Sequence changes in a minibinder against a Paracoccus Lrp/AsnC family regulator

The target was an Lrp/AsnC family transcriptional regulator from Paracoccus.

Target sequence: MPDATDLRILRQLLADPDASNALLAERAGVTAASLWRRLEKMSETGVISAVQNQIDWRALGWEVQVSLRFTLDKTEPRAFDEFMAAARKVPEVTEIQTFLGSVDLRLSVIARDMAHWQQIYRDRILTLPHVSDSDALMLVSTIKDSQEMAL

Starting binder sequence: GREARRRRLIAEMRGFLREAEADFVERNRARIEAGKDSPEELARHFRRDAKMLANHKGVIIAFYASKMQ

Here is the predicted structure of the unmutated complex.
Amino acid sequence: MPDATDLRILRQLLADPDASNALLAERAGVTAASLWRRLEKMSETGVISAVQNQIDWRALGWEVQVSLRFTLDKTEPRAFDEFMAAARKVPEVTEIQTFLGSVDLRLSVIARDMAHWQQIYRDRILTLPHVSDSDALMLVSTIKDSQEMAL
Amino acid sequence: GREARRRRLIAEMRGFLREAEADFVERNRARIEAGKDSPEELARHFRRDAKMLANHKGVIIAFYASKMQ
Repeated sequence: MPDATDLRILRQLLADPDASNALLAERAGVTAASLWRRLEKMSETGVISAVQNQIDWRALGWEVQVSLRFTLDKTEPRAFDEFMAAARKVPEVTEIQTFLGSVDLRLSVIARDMAHWQQIYRDRILTLPHVSDSDALMLVSTIKDSQEMAL
Repeated sequence: GREARRRRLIAEMRGFLREAEADFVERNRARIEAGKDSPEELARHFRRDAKMLANHKGVIIAFYASKMQ
């Protein structure tokens, strides 16, 4: 979880997104080395949105984006661990999310074209362990992807 | 033109649908021939695979519907 120093850094970023790292460090009251490590940690943990969240994969030639939702067999005590371990190995899976509700997990998958999607489906998705139910939705468009913060 | 493009897209879509169906049939046939599963296990595998096939076909159809617009 971000600490008070991390929050000071985030506030300075919001106040001046174009500030250099040196200026951010000064304003937040930290060394440049500390700033860099904290920003990297926040990026790794998802506190700061990564550059990849701004990539239009369709513009780069990835024509297929699918949202897969899964319900796992909860009588298997290792179901979540084994499913997530297998899903993490799939390079084309760009997001893995867990839920409390009727759906247990969601994957975002990108593919170049339908042939590539069918290969991923056959080789990687059908082999995911402990699936009791699934649903698949093709992404058509993203209407809003706001990073507005309540800091 | 537009009609020829539409016919090509429908043919491509049908090809992917047939391949997916063939894969489903082969996967279940192989499971039966391996002889490792009880009838109840075979039924569970079949139901899961059938639902996954339906979902997969839905993605194929949606993709080609979007390209034909």

All structures, and all effects on binding, were computed rather than measured.

1. The mutations R27M, H56L and F63V were predicted to hurt binding severely. In the starting binder, Arg27 had hydrogen-bonded to the backbone of target Arg122, His56 had hydrogen-bonded to target Trp117 and Gln118, and Phe63 had rested against target Glu63, Val64, Met114 and Met138. The variant could not be placed reliably, perhaps because it gave up polar groups and aromatic surface at once. The starting sequence remained the working design.

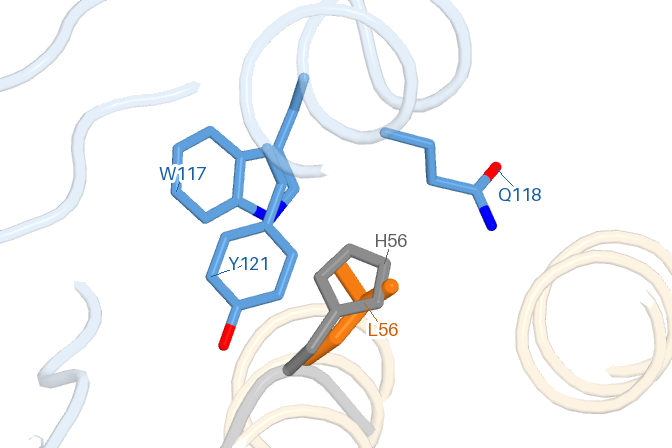
H56L beside target Trp117, Gln118 and Tyr121, with the old side chain gray, the new one orange and target residues blue. These views use one predicted model apiece and draw its polar contacts as dashes; the text counts only contacts that most of the models share.

2. A variant carrying F16L, D23L and K51I was modelled as a much weaker binder and was discarded. Binder Phe16 had covered target Met114, Ala115 and Gln118, while Asp23 lay against target Arg122 and Lys51 formed a salt bridge with target Asp133. No dependable complex emerged, and the removal of complementary charges may have contributed.

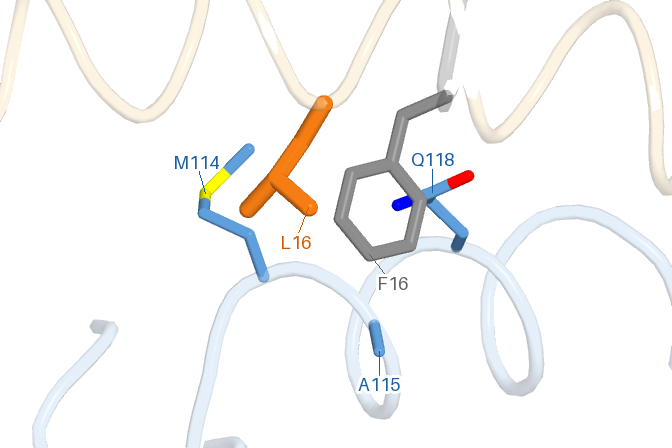
F16L beside target Met114, Ala115 and Gln118.

3. Next to the working design, the F16I, E19D and I60L variant was predicted to bind worse, and it was dropped. Binder Ile16 and Leu60 still touched target Met114, but the shorter Asp19 lost the hydrogen bond to target Gln118 and the salt bridge to target Arg122 that Glu19 had made. New hydrogen bonds elsewhere, including one from binder Asp23 to target Gln118, apparently did not compensate.

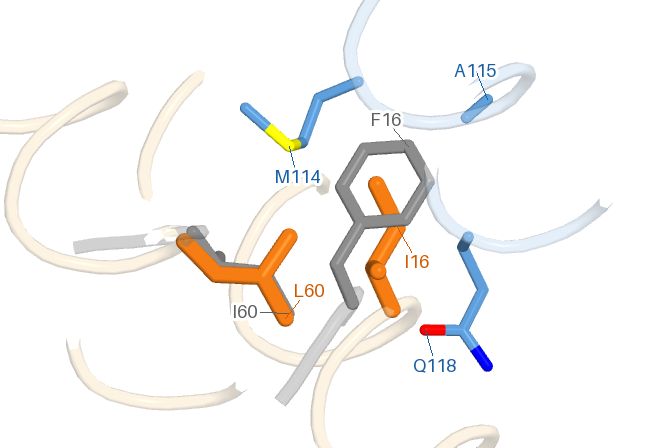
F16I and I60L with target Met114, Ala115 and Gln118.

4. Together, A20E, H56F and Y64F made a far poorer predicted binder, with no trustworthy placement, and were rejected. Binder Ala20 had only grazed target Gln118, and Tyr64 had leaned on target Met114. A phenyl ring cannot reproduce the hydrogen bonds of binder His56 to target Trp117 and Gln118, a plausible cause that could not be separated from the other mutations.

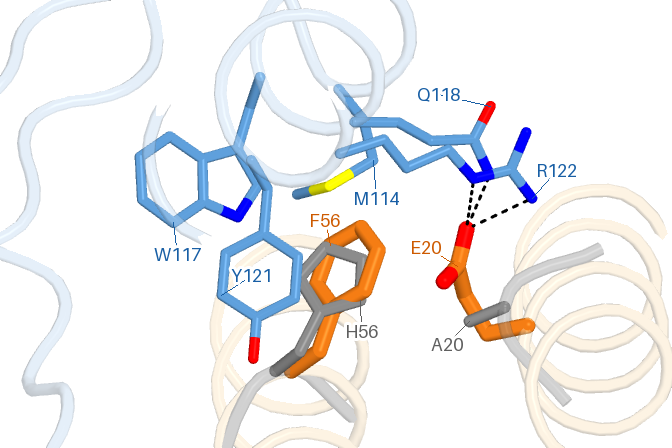
H56F and A20E with target Met114, Trp117, Gln118, Tyr121 and Arg122.

5. With A62V alone, computed binding worsened sharply, so alanine was retained. Binder Ala62 had sat against target Met138, whereas the variant had no reliable position on the target. Valine branches close to the backbone and suits helices less well than alanine, which may have mattered here in the binder's second helix.

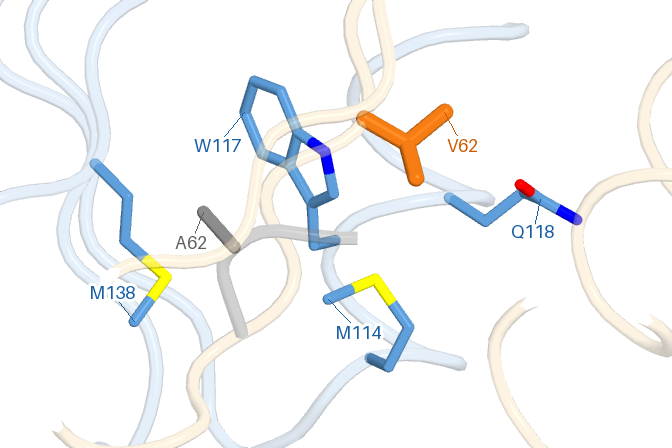
A62V laid onto the earlier design's pose, with target Met114, Trp117, Gln118 and Met138.

6. Against the working design, the F16L, E19K and H56D variant ranked far lower for predicted binding and was set aside. Its bound structure was uncertain, but charge offered a possible explanation. Binder Lys19 reversed a charge that had paired with target Arg122, and Asp56 introduced a carboxylate, costly to bury, where histidine had nestled against target Trp117 and Tyr121.

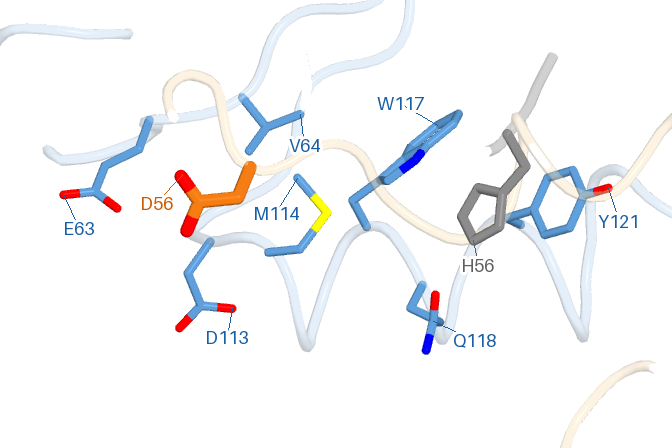
H56D laid onto the earlier design's pose, with target residues including Trp117, Gln118 and Tyr121.

7. The pair M52F and V59I appeared in the prediction to harm binding greatly and was not kept. Binder Met52 had fitted against target Ile125 and Leu126, and Val59 against target Val66, Trp117 and Ala136. Both replacements were hydrophobic, yet no credible complex resulted, suggesting that shape mattered at one or both sites.

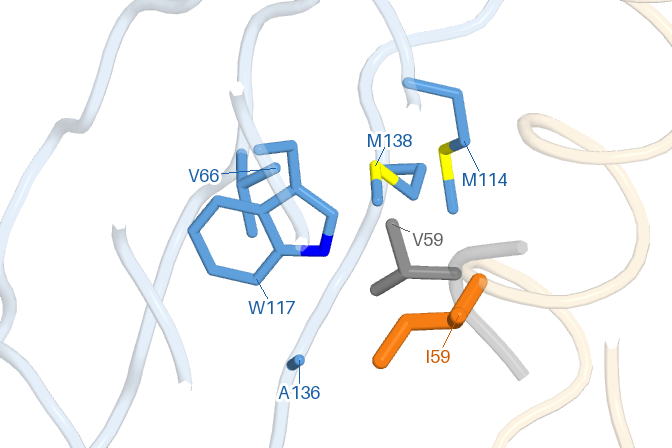
V59I among target Val66, Met114, Trp117, Ala136 and Met138.

8. The F16H variant was computed to be much the weaker binder and was abandoned. It could not be positioned with confidence, and here a single mutation was responsible. The phenyl ring, on the binder's first helix, had lain over target Met114, Ala115 and Gln118, a patch that probably suited the smaller, more polar imidazole poorly.

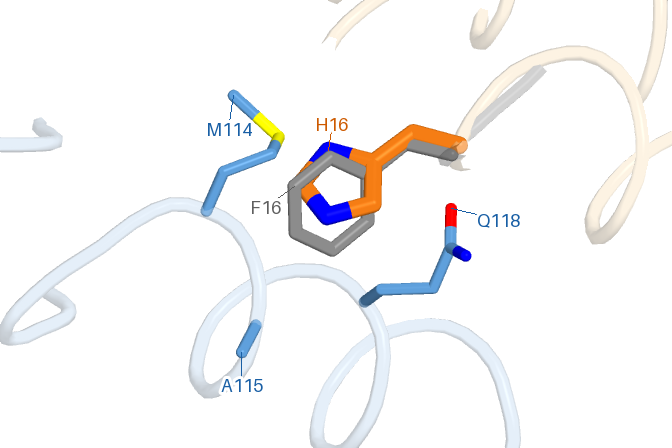
F16H laid onto the earlier design's pose, with target Met114, Ala115 and Gln118.

9. Compared with the working design, the F16Y, E19R and K67R variant was expected to bind worse and was not adopted. Binder Tyr16 preserved the packing of phenylalanine, but Arg19 forfeited the salt bridge to target Arg122 and scarcely reached target Gln118. Binder Arg67 still paired with target Glu63 while approaching the like charge of target Arg58, so electrostatics may have caused the decline.

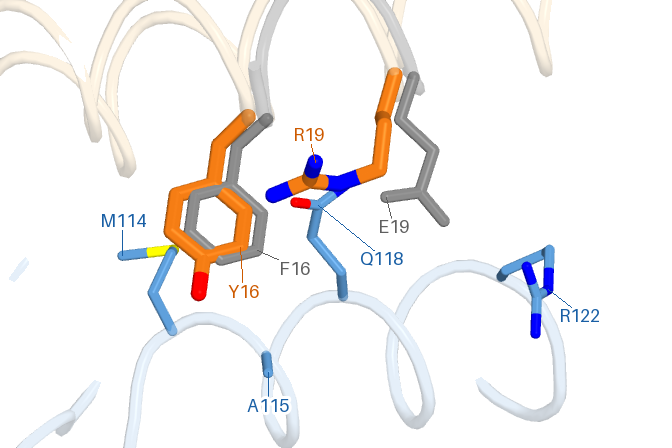
F16Y and E19R with target Met114, Ala115, Gln118 and Arg122.

10. R48V, N55Y and A62W yielded a poorer predicted binder and were discarded. Binder Tyr55 touched target Ala136 but lacked the hydrogen bonds of Asn55 to target Ser134, and binder Val59 lost contact with target Trp117 and Ala136. Binder Val48 met target Ser132. Binder Trp62 still lay on target Met138, so bulk alone seemed unlikely to explain the earlier A62V result.

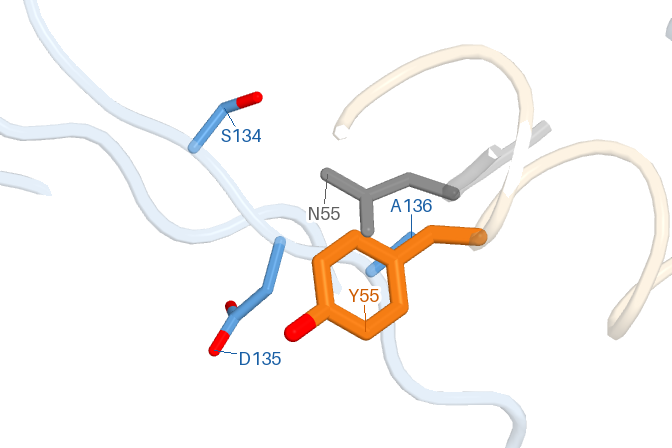
N55Y beside target Ser134, Asp135 and Ala136.

11. With F63Y, predicted binding improved, and this variant became the working design. The binder's ring stayed against target Val64, Met114 and Met138, while a hydrogen bond formed to target Glu63. The added hydroxyl presumably engaged the polar rim of this hydrophobic patch without sacrificing the aromatic packing.

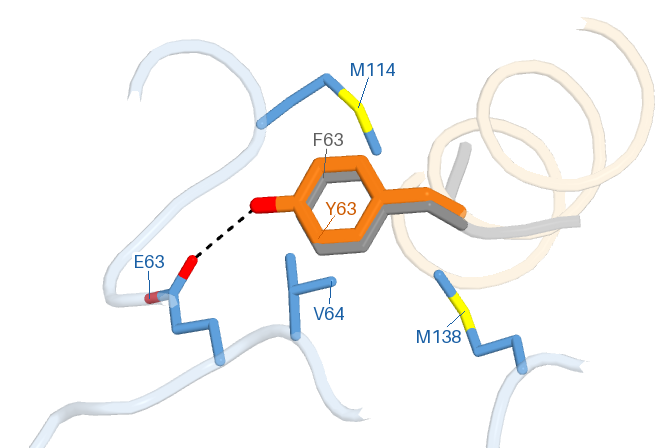
F63Y among target Glu63, Val64, Met114 and Met138.

12. Benchmarked against the new working design, the F16Y and H56N variant ranked higher for predicted binding, and both mutations were carried forward. Binder Asn56 kept the hydrogen bonds to target Trp117 and Gln118 and the contact with target Tyr121, while Tyr16 covered the same patch as phenylalanine. Binder Ile60 gained contact with target Gln118, although binder Glu19 lost its hydrogen bond there. A compact, neutral amide appeared to suit position 56, but neither mutation could be credited alone.

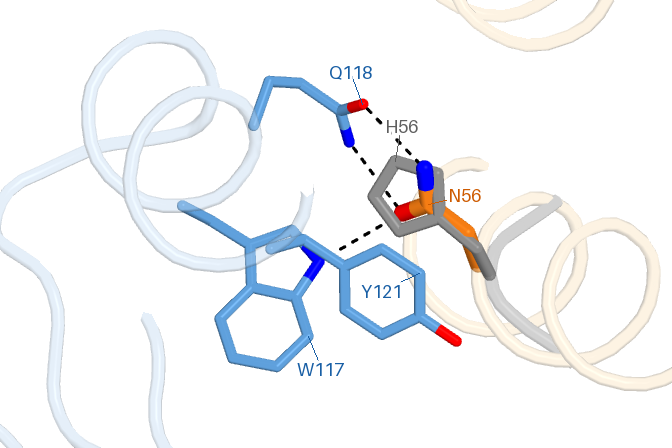
H56N beside target Trp117, Gln118 and Tyr121.

13. E19Q seemed roughly neutral for predicted binding, and glutamate was retained. By this stage binder Glu19 had no persistent partner on the target, and Gln19 found none. Binder Asp23 and Arg27 lost their contacts with target Arg122 at no evident cost, suggesting that this design depended little on that arginine.

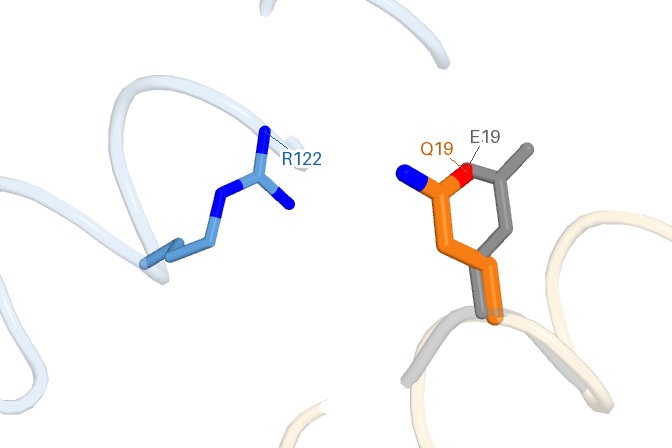
E19Q shown with target Arg122.

14. Built from the working design, the M52R and Y64Q variant was modelled as far weaker and was rejected. Binder Met52 had lain against target Tyr121, Ile125 and Leu126, and Tyr64 against target Met114. No reliable arrangement was found, plausibly because charged and polar side chains were poor partners for these largely nonpolar surfaces.

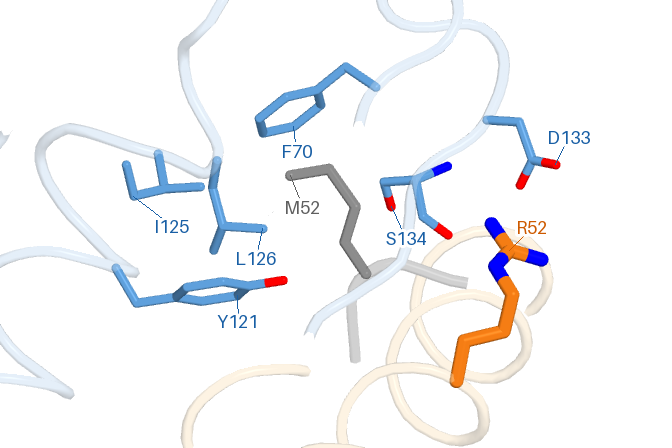
M52R laid onto the earlier design's pose, with target residues including Tyr121, Ile125 and Leu126.

15. Next to the working design, the Y16F, R27M and Y63F variant was predicted to bind far worse, and it was dropped. Its placement was uncertain. The mutations removed the groups through which binder Tyr63 had hydrogen-bonded to target Glu63 and Arg27 to the backbone of target Arg122. Since both phenylalanines had been tolerated in the starting design, R27M or the combination may have accounted for the size of the loss.

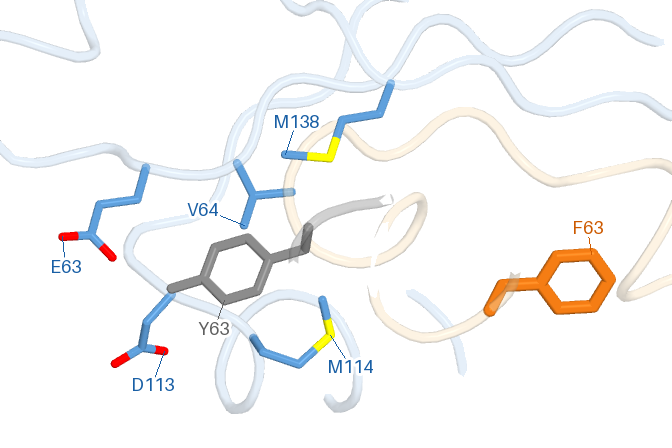
Y63F laid onto the earlier design's pose, with target Glu63, Val64, Asp113, Met114 and Met138.

16. A20H, V59N and I60Y produced a much poorer predicted binder, without a convincing complex, and were not kept. Binder Ala20 had been peripheral, but Val59 had contacted target Val66 and Trp117, and Ile60 had met target Met114 and Gln118. An amide on a hydrophobic surface, or a large ring in place of isoleucine, could have disturbed this packing.

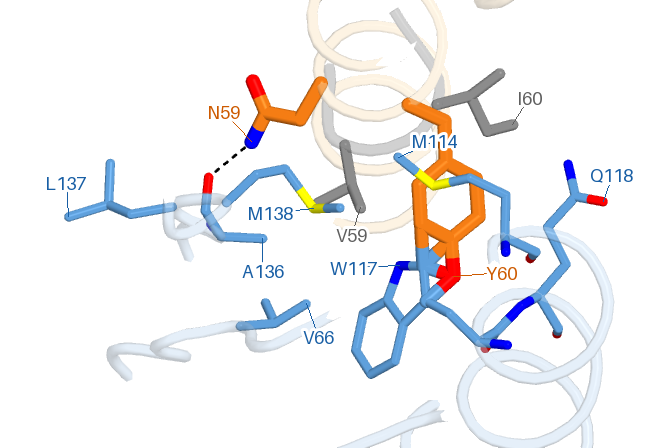
V59N and I60Y with target residues including Val66, Met114, Trp117 and Gln118.

17. With N55L, K57R and S66R, computed binding improved, and all three entered the working design. Binder Leu55 exchanged the hydrogen bonds to target Ser134 for broader packing, reaching target Leu68, Trp117 and Tyr121 as well as Ser134, Asp135 and Ala136. Unlike serine, binder Arg66 hydrogen-bonded to the backbone of target Leu139, despite lying against the like-charged target Arg58. Binder position 57 remained out of steady contact. Hydrophobic burial and the new backbone bond were both plausible contributors.

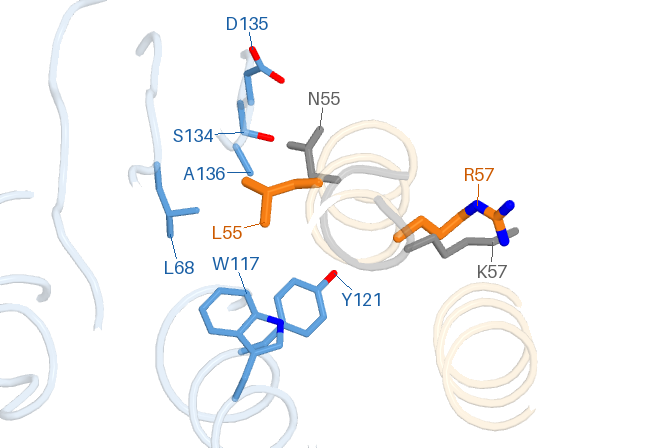
N55L and K57R with target Leu68, Trp117, Tyr121, Ser134, Asp135 and Ala136.

18. The K36E and A65R variant ranked about equally with the working design for predicted binding and did not replace it. Binder position 36 lay in a loop and position 65 on the second helix. Neither engaged the target consistently before or after mutation, which probably explained why the changes in charge mattered little.

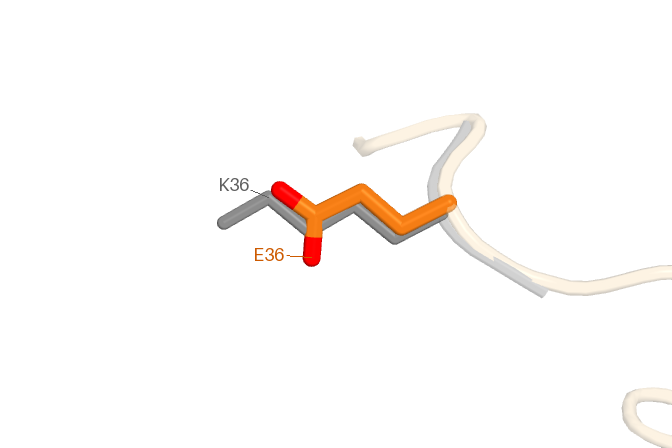
K36E, with no target residue near enough to be drawn.

19. L55H and K67R were predicted to hurt binding severely and were rejected. Binder His55 hydrogen-bonded to the backbone of target Ser134 but lost leucine's contacts with target Leu68, Trp117 and Tyr121. Binder Arg67 lost the salt bridge to target Glu63, although it had kept it in variant 9. The result was consistent with a preference for aliphatic packing at position 55, without isolating it.

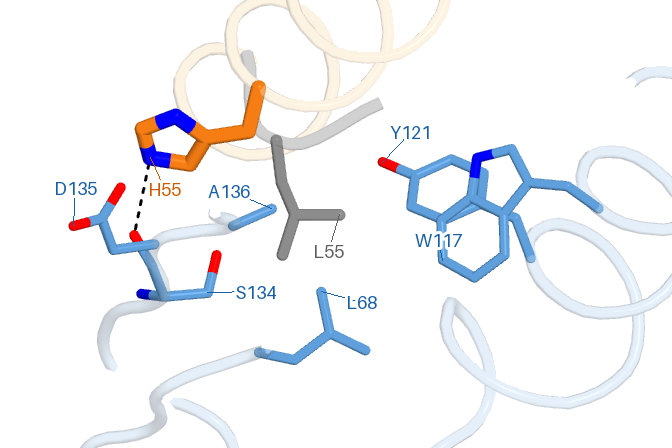
L55H among target Leu68, Trp117, Tyr121, Ser134, Asp135 and Ala136.

The best design overall was variant 17, which carried F16Y, N55L, H56N, K57R, F63Y and S66R. It had a confidently modelled interface and was predicted to bind far better than the starting design.

Final binder sequence: GREARRRRLIAEMRGYLREAEADFVERNRARIEAGKDSPEELARHFRRDAKMLALNRGVIIAYYARKMQ

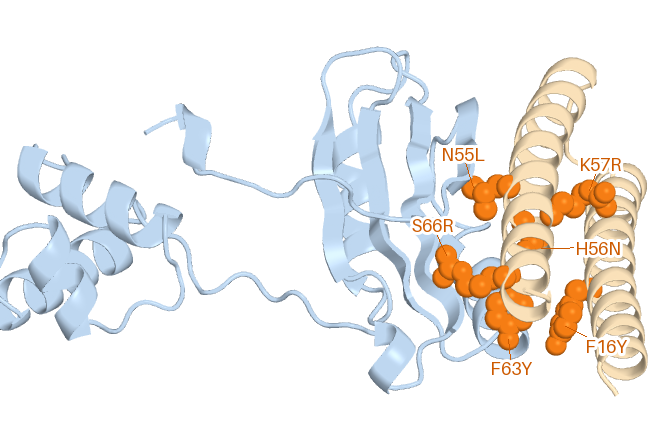
The final complex, with the target pale blue, the binder pale orange and side chains differing from the start as orange spheres.

The predictions favored an interface carried mainly by the binder's second helix. Its nonpolar Met52, Leu55, Val59 and Ile60 covered the target surface formed by Val66, Leu68, Met114, Trp117, Tyr121 and Leu126, with Ala62 against target Met138. Within that face, a neutral hydrogen-bonding residue at binder position 56, asparagine in the best design, suited target Trp117 and Gln118. Aromatic rings at binder positions 16, 63 and 64 surrounded target Met114, and tyrosine at 63, bonding to target Glu63, was the only gain traced to a single mutation. At the edges, binder Lys51 and Lys67 paired with target Asp133 and Glu63, respectively, and binder Arg48 and Arg66 bonded to the target backbone.

The predictions most directly disfavored histidine at binder position 16 and valine at 62. Less certainly, because the mutations came in groups, they argued against hydrophobic or acidic residues at 56, polar or bulkier replacements at 52 and 59, rings at 55, and methionine at 27. Changes of charge away from the interface, at 36 and 65, offered no predicted benefit.